# Reworking a Nanobody Interface on a Diguanylate Cyclase

The target is a diguanylate cyclase from Thiodiazotropha, one of the enzymes that make the bacterial messenger cyclic di-GMP. The binder is a nanobody of 113 residues, and both chains are numbered sequentially from the first residue shown.

Target sequence: MEQAIHQANRTNTAFTLIIMDVDHFKKINDELGHEIGDQVLMQLGIFLKGFLRSSDKIFRIGGEEFLILLYNTDEASSIDIAEEIRKGIEDLSLIPDRTVTVSIGVAGLSSVRDWKQWMNVCDKSLYEAKNLGRNRVVACEG

Starting nanobody: DVQLVESGGGLVQPGGSLRLSCAASESISDINLLAWYRQGPGEQRELVAVIYLDGQALYADSVKGRFTISRDNAKNMVYLLMSNLRPEDTAVYYCNRFRQDPWGQGTQVTVSS

Folding the sequences together gives this model.
Amino acid sequence: MEQAIHQANRTNTAFTLIIMDVDHFKKINDELGHEIGDQVLMQLGIFLKGFLRSSDKIFRIGGEEFLILLYNTDEASSIDIAEEIRKGIEDLSLIPDRTVTVSIGVAGLSSVRDWKQWMNVCDKSLYEAKNLGRNRVVACEG
Amino acid sequence: DVQLVESGGGLVQPGGSLRLSCAASESISDINLLAWYRQGPGEQRELVAVIYLDGQALYADSVKGRFTISRDNAKNMVYLLMSNLRPEDTAVYYCNRFRQDPWGQGTQVTVSS
């Protein structure tokens, strides 16, 4: 994370952070069982890797959250990518007879030099996506 | 970016079958995930099926059990076998990889009696 910030400052390379959370994941576990919940997370992780280039990174954080770092990708392009992810997850049958959706926060790297501040800004965007009704992408306004 | 050209569409009766083809301009052997999309009249383009490099596939609920996506890396081809077609399957079908802006012309599928 901090290496990406230093590289962006040296090379003027765009980086964007994406944080996503599976909507109503506790309900999926409660109604369908933890084994099905684990299948959702596994299938989601595999699907997300389809968007990765060799320079991009994906991390699973917490129980149902994923973090994606997009190399050389500005915030505007990353919003389009995040929407493609969100729509794909909604459209595809990850588990039988249940639509799975995600809420997504997006934050492009600005002049911020601290990855914790960057994470914090992106997490606020994710929180806003949930507050607006979930199943959506919200980008940071700074 | 790889050029992807769709073909195989046409007019078919409900219950019929079609096989769509997608020819790639470059090797697809290192493209992890390829997809078919469709766009009906006045609708947004939607994801129909995806296929991974290892042959695993995922489908939209509306087509699961009726459509089969496949890939032939040696021939640089992606296919969509559509069976038991319904009028709501009428759309322009597109083949693409994720994060690629240039879309092909698509191939029209019309399901009508």

The structures are computed, and so are the outcomes: each design was judged by how its predicted interface rated, not by a binding measurement.

## The site

The nanobody met a mostly greasy surface edged with charge. Target helices supplied I46, F47, G50, F51, I81, E84, G88 and D91, while nearby loops supplied L52, R53, D56 and T73, then L92, S93 and L94.

In the starting design, binder L47, V50 and L58 lay against target L92, and binder Y52 covered target I46. Binder Y59, D61 and K64 hydrogen-bonded to target S93. In CDR3, binder F98 rested on target F47, F51 and E84. Its neighbor R99 formed a salt bridge with target D56 but also sat close to target R53, a like charge.

Each trial below altered the working design, the best found up to that point.

## Trial 1: L33→M + R99→I

This pair of substitutions was predicted to be beneficial, and both entered the working design. In CDR1, L33 had touched only target G50; M33 also reached F47 and F51. In CDR3, I99 gave up the salt bridge to target D56, but kept a hydrogen bond to F51, now backbone to backbone, and lay against F51 and E84. Relief from the like charge of target R53 may have helped, though the two substitutions cannot be separated.

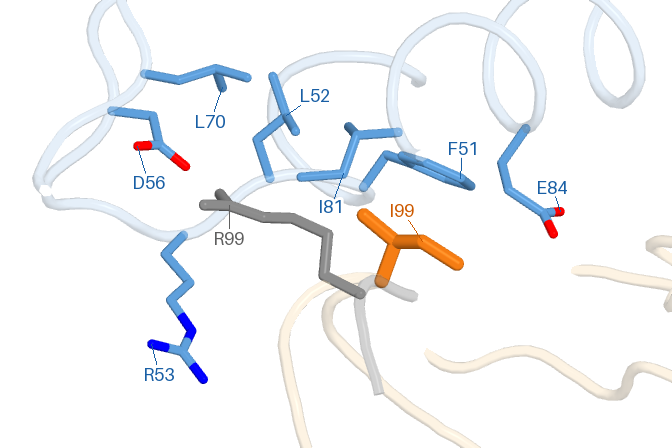
Close-up of R99→I, with the old side chain in gray, the new one in orange and target residues including F51, R53, D56 and E84 in blue. Only one of the repeated predictions is pictured each time, with dashes for its possible hydrogen bonds; the text goes by what most predictions agree on, which may be fewer bonds.

## Trial 2: L58→F + F98→Y + D101→H

The triple substitution was predicted to be highly deleterious, so the working design stood. L58 had made only light contact around target L92, F98 had rested on target L52 and R53, and D101 had no steady partner. The variant yielded no reliable placement on the target, so its contacts cannot explain the result or show which substitution was at fault.

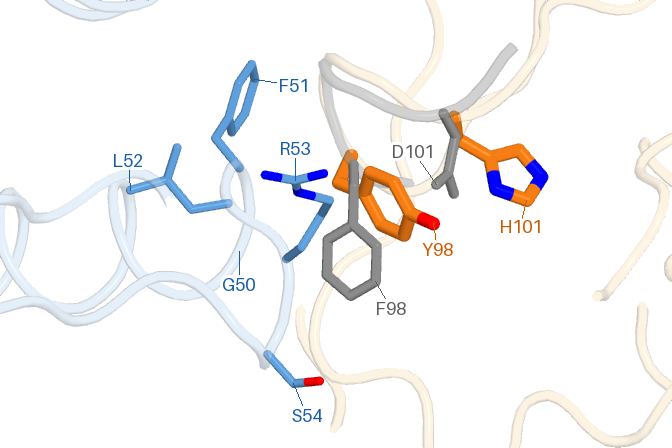
Close-up of F98→Y and D101→H beside target residues including F51, L52 and R53.

## Trial 3: F98→I + I99→G

Together these CDR3 substitutions were predicted to be severely damaging, and neither was kept. F98 had covered target L52 and R53, and I99 had covered F51 and E84. Both changes shrink the side chain, and glycine removes it altogether, so lost greasy contact is a plausible cause. The variant's own pose was too uncertain to confirm this.

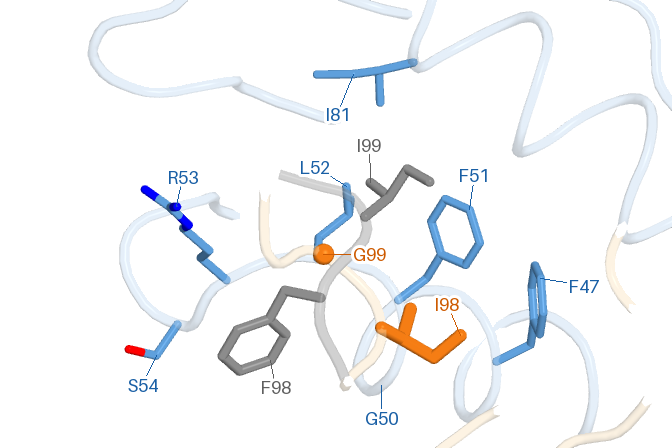
Close-up of F98→I and I99→G, laid onto the earlier design's pose, near target residues including F51, L52 and R53.

## Trial 4: I99→G + Q100→W

This combination was predicted to be very harmful, and the working design was unchanged. I99 had again been the residue against target F51 and E84, while Q100 touched target R53 and I81 and hydrogen-bonded to T73. Tryptophan is much bulkier than glutamine and may not have fitted there, but without a dependable pose the blame cannot be divided.

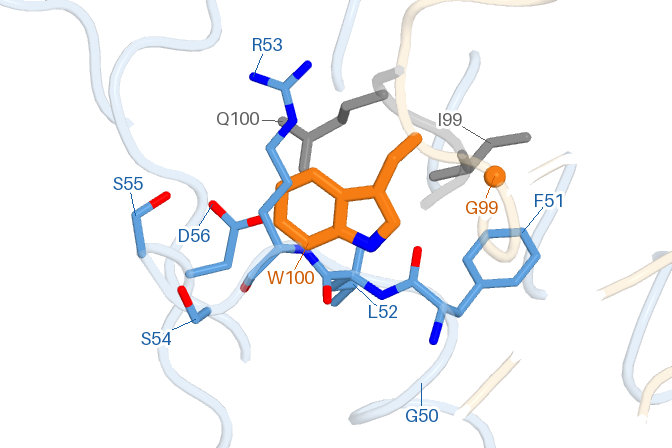
Close-up of I99→G and Q100→W, laid onto the earlier design's pose, near target residues including F51, R53 and D56.

## Trial 5: Y52→W + Y59→H

Moving to CDR2, this pair was predicted to be highly deleterious and was set aside. Y52 had lain against target I46. Y59 had bonded to target S93 through its backbone, a contact that does not directly require the tyrosine side chain. The larger tryptophan may have crowded the site at 52, but no trustworthy pose emerged to test the idea.

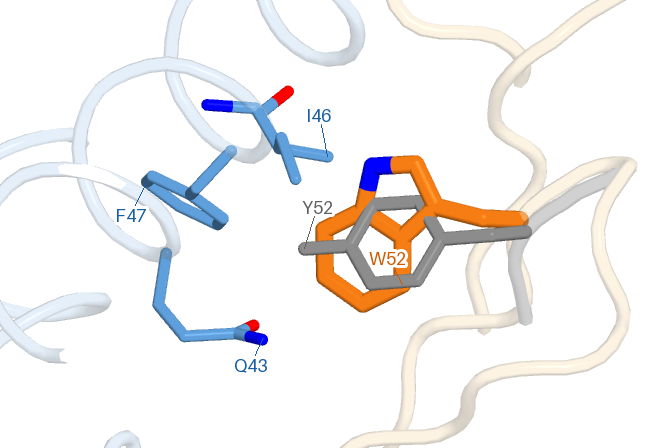
Close-up of Y52→W, laid onto the earlier design's pose, near target Q43, I46 and F47.

## Trial 6: Y52→N + F98→E + I99→M

These three substitutions were predicted to be strongly damaging, and the working design carried on without them. They replaced the aromatic ring on target I46 with a small polar group, and the ring on target L52 and R53 with an acid. Losing two aromatic surfaces at a greasy site probably hurt. The role of M99 is unknown, since the binder could not be placed with confidence.

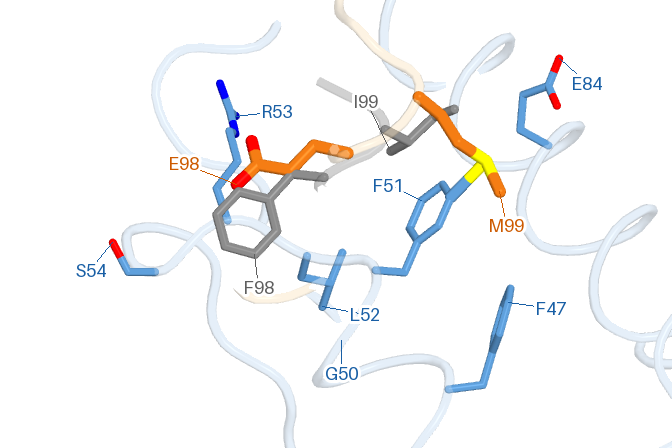
Close-up of F98→E and I99→M near target residues including F51, L52, R53 and E84.

## Trial 7: F98→G + D101→S

Here the prediction was advantageous, and both substitutions joined the working design. G98 gave up F98's contact with target L52 and R53, leaving only a light touch on F51. Neither D101 nor S101 had a steady target contact. Elsewhere, the backbone of binder L47 bonded to target D91, L58 reached Q43 and K64 bonded to S93, while D61 lost its bond to D91. A smaller residue at 98 may have let the binder settle better, but the contacts do not prove it.

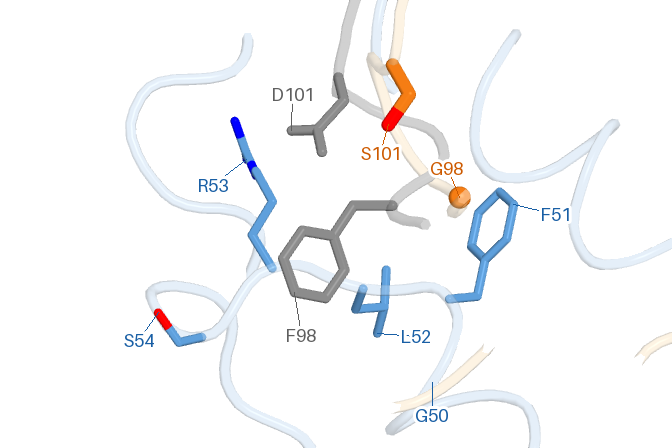
Close-up of F98→G and D101→S near target G50, F51, L52, R53 and S54.

## Trial 8: L58→V + I99→V + Q100→N

Trimming three side chains at once was predicted to be severely harmful, and all three were dropped. V58 only grazed target Q43 and L92, which L58 had covered. V99 lost the backbone bond to target F51 and its contact with L52 and R53, though it touched E84. N100 lost Q100's hydrogen bond to target R53. Shorter side chains probably reached too little of the surface.

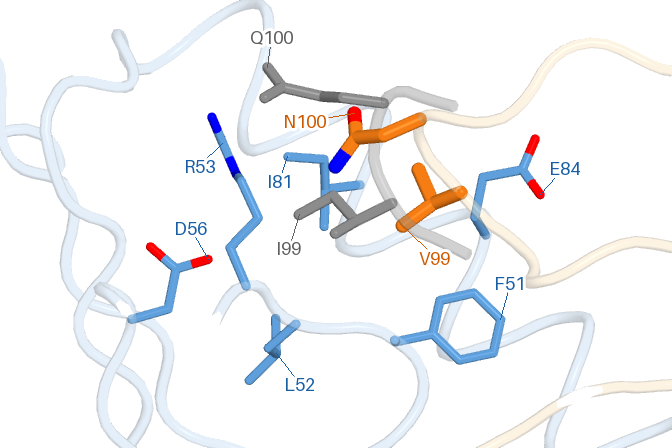
Close-up of I99→V and Q100→N near target residues including F51, R53, I81 and E84.

## Trial 9: Q56→A + L58→T

This CDR2 pair was predicted to be highly deleterious, leaving the working design as it was. Q56 had hydrogen-bonded to target Q43, and A56 had no steady contact. T58 still touched target L92 but no longer Q43. Both changes weakened the hold on Q43, which may explain the loss, though not which one mattered more.

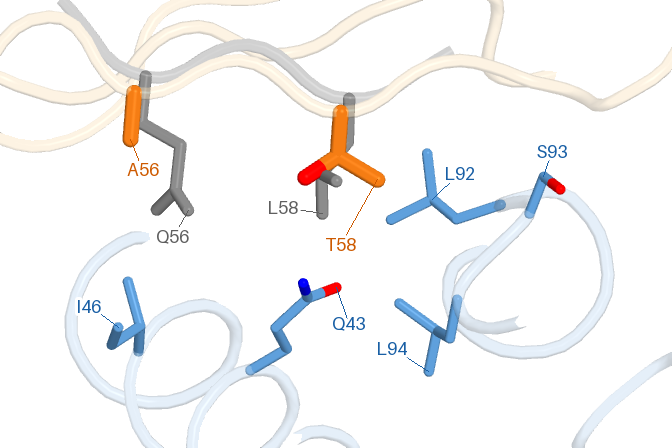
Close-up of Q56→A and L58→T near target residues including Q43, L92 and S93.

## Trial 10: Y52→W + I99→A + Q100→L

The three together were predicted to be very damaging, and none was retained. Y52 had covered target I46 and F47, I99 had spanned F51, L52, R53 and I81, and Q100 had hydrogen-bonded to R53. Alanine is too small to span what isoleucine did, and leucine's side chain cannot hydrogen-bond, so either could have contributed. The pose was again unreliable.

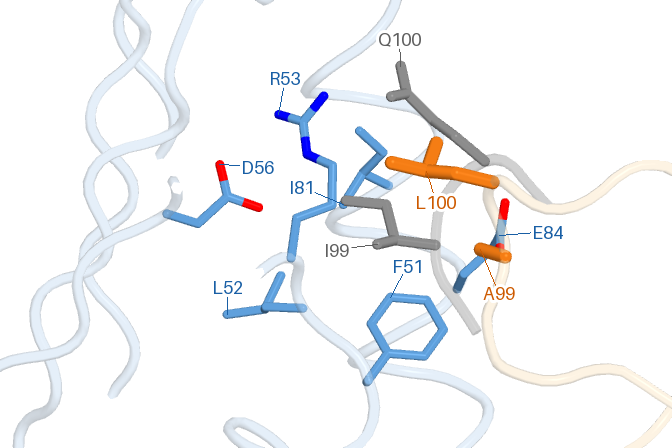
Close-up of I99→A and Q100→L, laid onto the earlier design's pose, near target residues including F51, R53 and I81.

## Trial 11: L58→N + I99→Y

This pair was predicted to be neutral, and the working design was kept. N58 held target L92 and hydrogen-bonded to Q43. Y99 covered the same four target residues as I99 and added hydrogen bonds to R53 and D56, but lost the backbone bond to F51. The new polar contacts perhaps only offset what was given up.

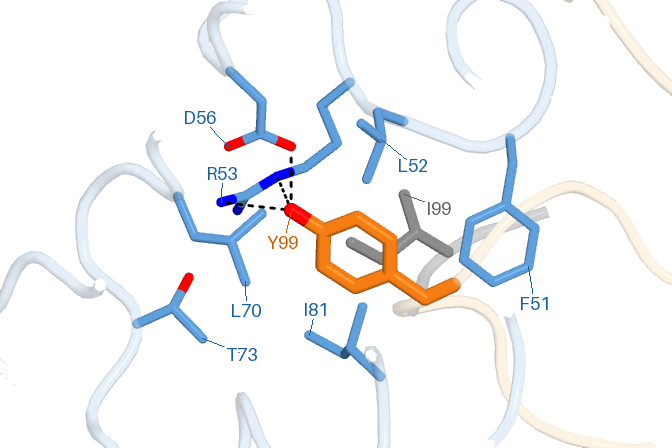
Close-up of I99→Y near target residues including F51, R53, D56 and I81.

## Trial 12: R97→N + G98→N + Q100→K

Three changes across CDR3 were predicted to be severely deleterious, and the working design remained. The binder also shifted to a different pose. N98 bonded to the backbone of target F47, but R97's slight touch on G50 vanished, and K100 lay on F51 instead of bonding to R53. Lysine shares R53's positive charge, so repulsion may have played a part.

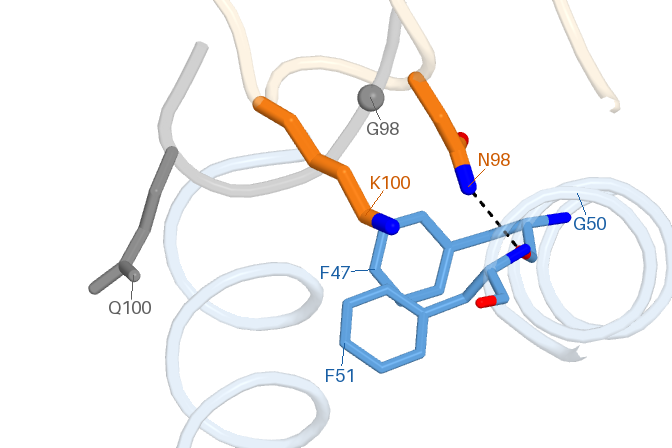
Close-up of G98→N and Q100→K, with the old binder laid onto the new pose, near target F47, G50 and F51.

## Trial 13: Y52→M + I99→L

This pair was predicted to be harmful, plainly though not drastically, and was not adopted. M52 kept target I46 but lost F47. L99 lost the backbone bond to target F51 and the contact with R53. Farther off, binder L47 lost its backbone bond to target D91, and V50 left L92. Flexible methionine may be a poorer cover than a flat tyrosine ring, but the damage was spread widely.

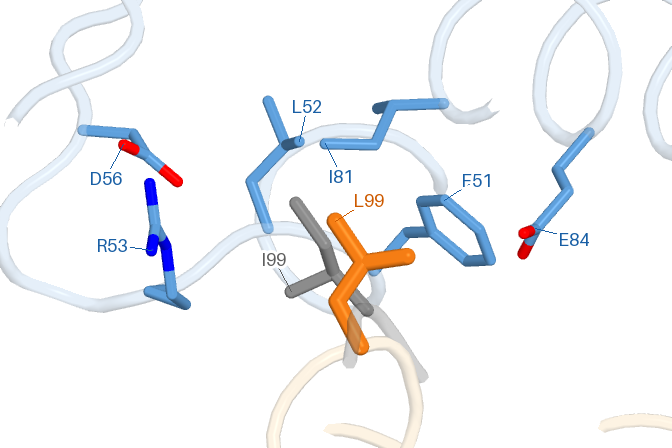
Close-up of I99→L near target residues including F51, L52, R53 and I81.

## Trial 14: L58→H + G98→F

Restoring F98 while placing histidine at 58 was predicted to be highly damaging, and both were rejected. H58 hydrogen-bonded to target Q43 and touched L94, but left L92. F98 met target R53, while I99 lost both L52 and R53. Histidine is more polar than leucine, which may suit greasy L92 poorly; the share owed to F98 is unclear.

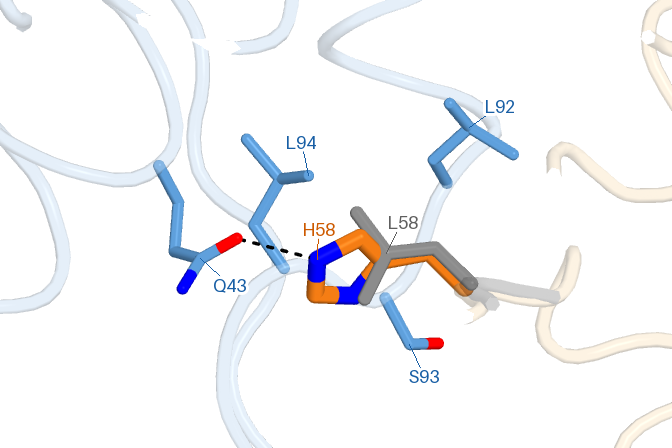
Close-up of L58→H near target Q43, L92, S93 and L94.

## Trial 15: G98→D + I99→T

This CDR3 pair was predicted to be strongly deleterious, so the working design did not change. D98 touched target F51 no more firmly than G98 had. T99 kept F51 and gained E84, but lost the backbone bond and the contacts with L52, R53 and I81. Threonine's smaller, more polar side chain probably covers greasy residues less well.

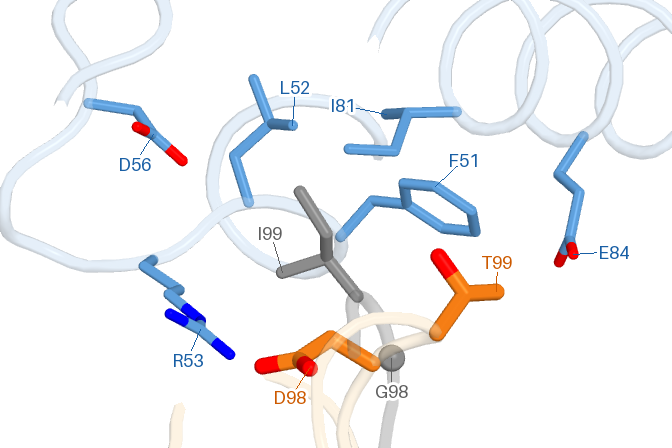
Close-up of G98→D and I99→T near target residues including F51, L52, R53 and I81.

## Trial 16: S29→A + I99→R + Q100→G

This triple substitution was predicted to be beneficial, and all three were carried forward. R99 kept the backbone bond to target F51, formed a salt bridge with D56, and hydrogen-bonded to T73 and to the backbone of Y71. G100 gave up Q100's bond to target R53, but binder S101 now made one. Residue 29 had no steady contact before or after. The opposite charges of R99 and D56 probably helped, even with R53 nearby.

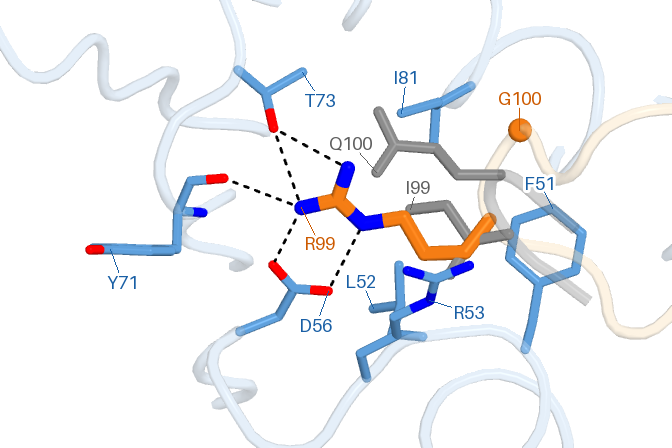
Close-up of I99→R and Q100→G near target residues including F51, D56, Y71 and T73.

## The final design

The design from trial 16 was the best overall, and was predicted to be far better than the start. It differs by S29→A, L33→M, F98→G, Q100→G and D101→S; position 99 is arginine once more, among changed neighbors.

Final nanobody: DVQLVESGGGLVQPGGSLRLSCAASESIADINMLAWYRQGPGEQRELVAVIYLDGQALYADSVKGRFTISRDNAKNMVYLLMSNLRPEDTAVYYCNRGRGSPWGQGTQVTVSS

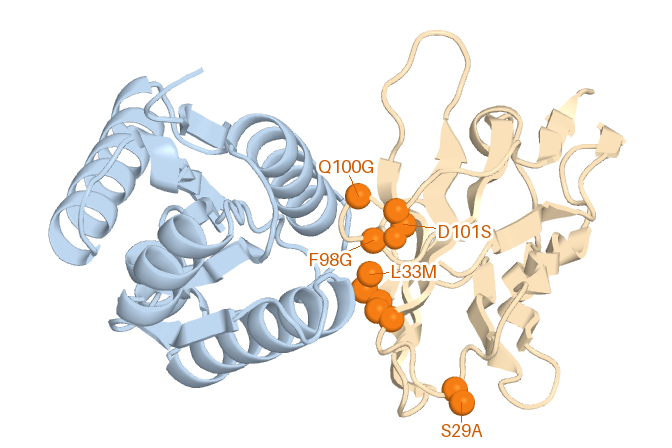
The whole final complex, with the target in pale blue, the binder in pale orange and the side chains that differ from the start as orange spheres.

## What this target wants from a binder

The predictions favor a CDR3 anchored at position 99. Arginine can pair with target D56 while its backbone holds F51. Isoleucine also served, and tyrosine was neutral alongside L58→N. Glycine, alanine, valine, threonine, leucine and methionine all appeared in losing combinations. Context matters: exchanging arginine for isoleucine and, later, isoleucine for arginine both accompanied gains.

Around that anchor, small residues are favored: glycine at 98 and 100, and serine at 101. Larger or charged residues at 98 failed in company after glycine was in place, as did tryptophan, leucine and lysine at 100 in their own trials.

In CDR2, the predictions favor keeping Y52 over target I46 and F47; tryptophan, asparagine and methionine all lost, always with partners. Position 58 favors a side chain that covers target L92 and reaches Q43. Leucine does this, asparagine was tolerated, and phenylalanine, valine, threonine and histidine came in losing sets. Q56's bond to target Q43 looks dispensable, since the final design lacks it.

M33 suits the greasy patch at target F47 and F51, though it was tried only once. L47 and V50 cover the area around target L92, and Y59, D61 and K64 hold S93; of these, only Y59 was varied. Binder E46 remains close to target D91, a like charge that no trial addressed. Above all, avoid trimming the greasy contacts or adding bulk to CDR3 beside the anchor.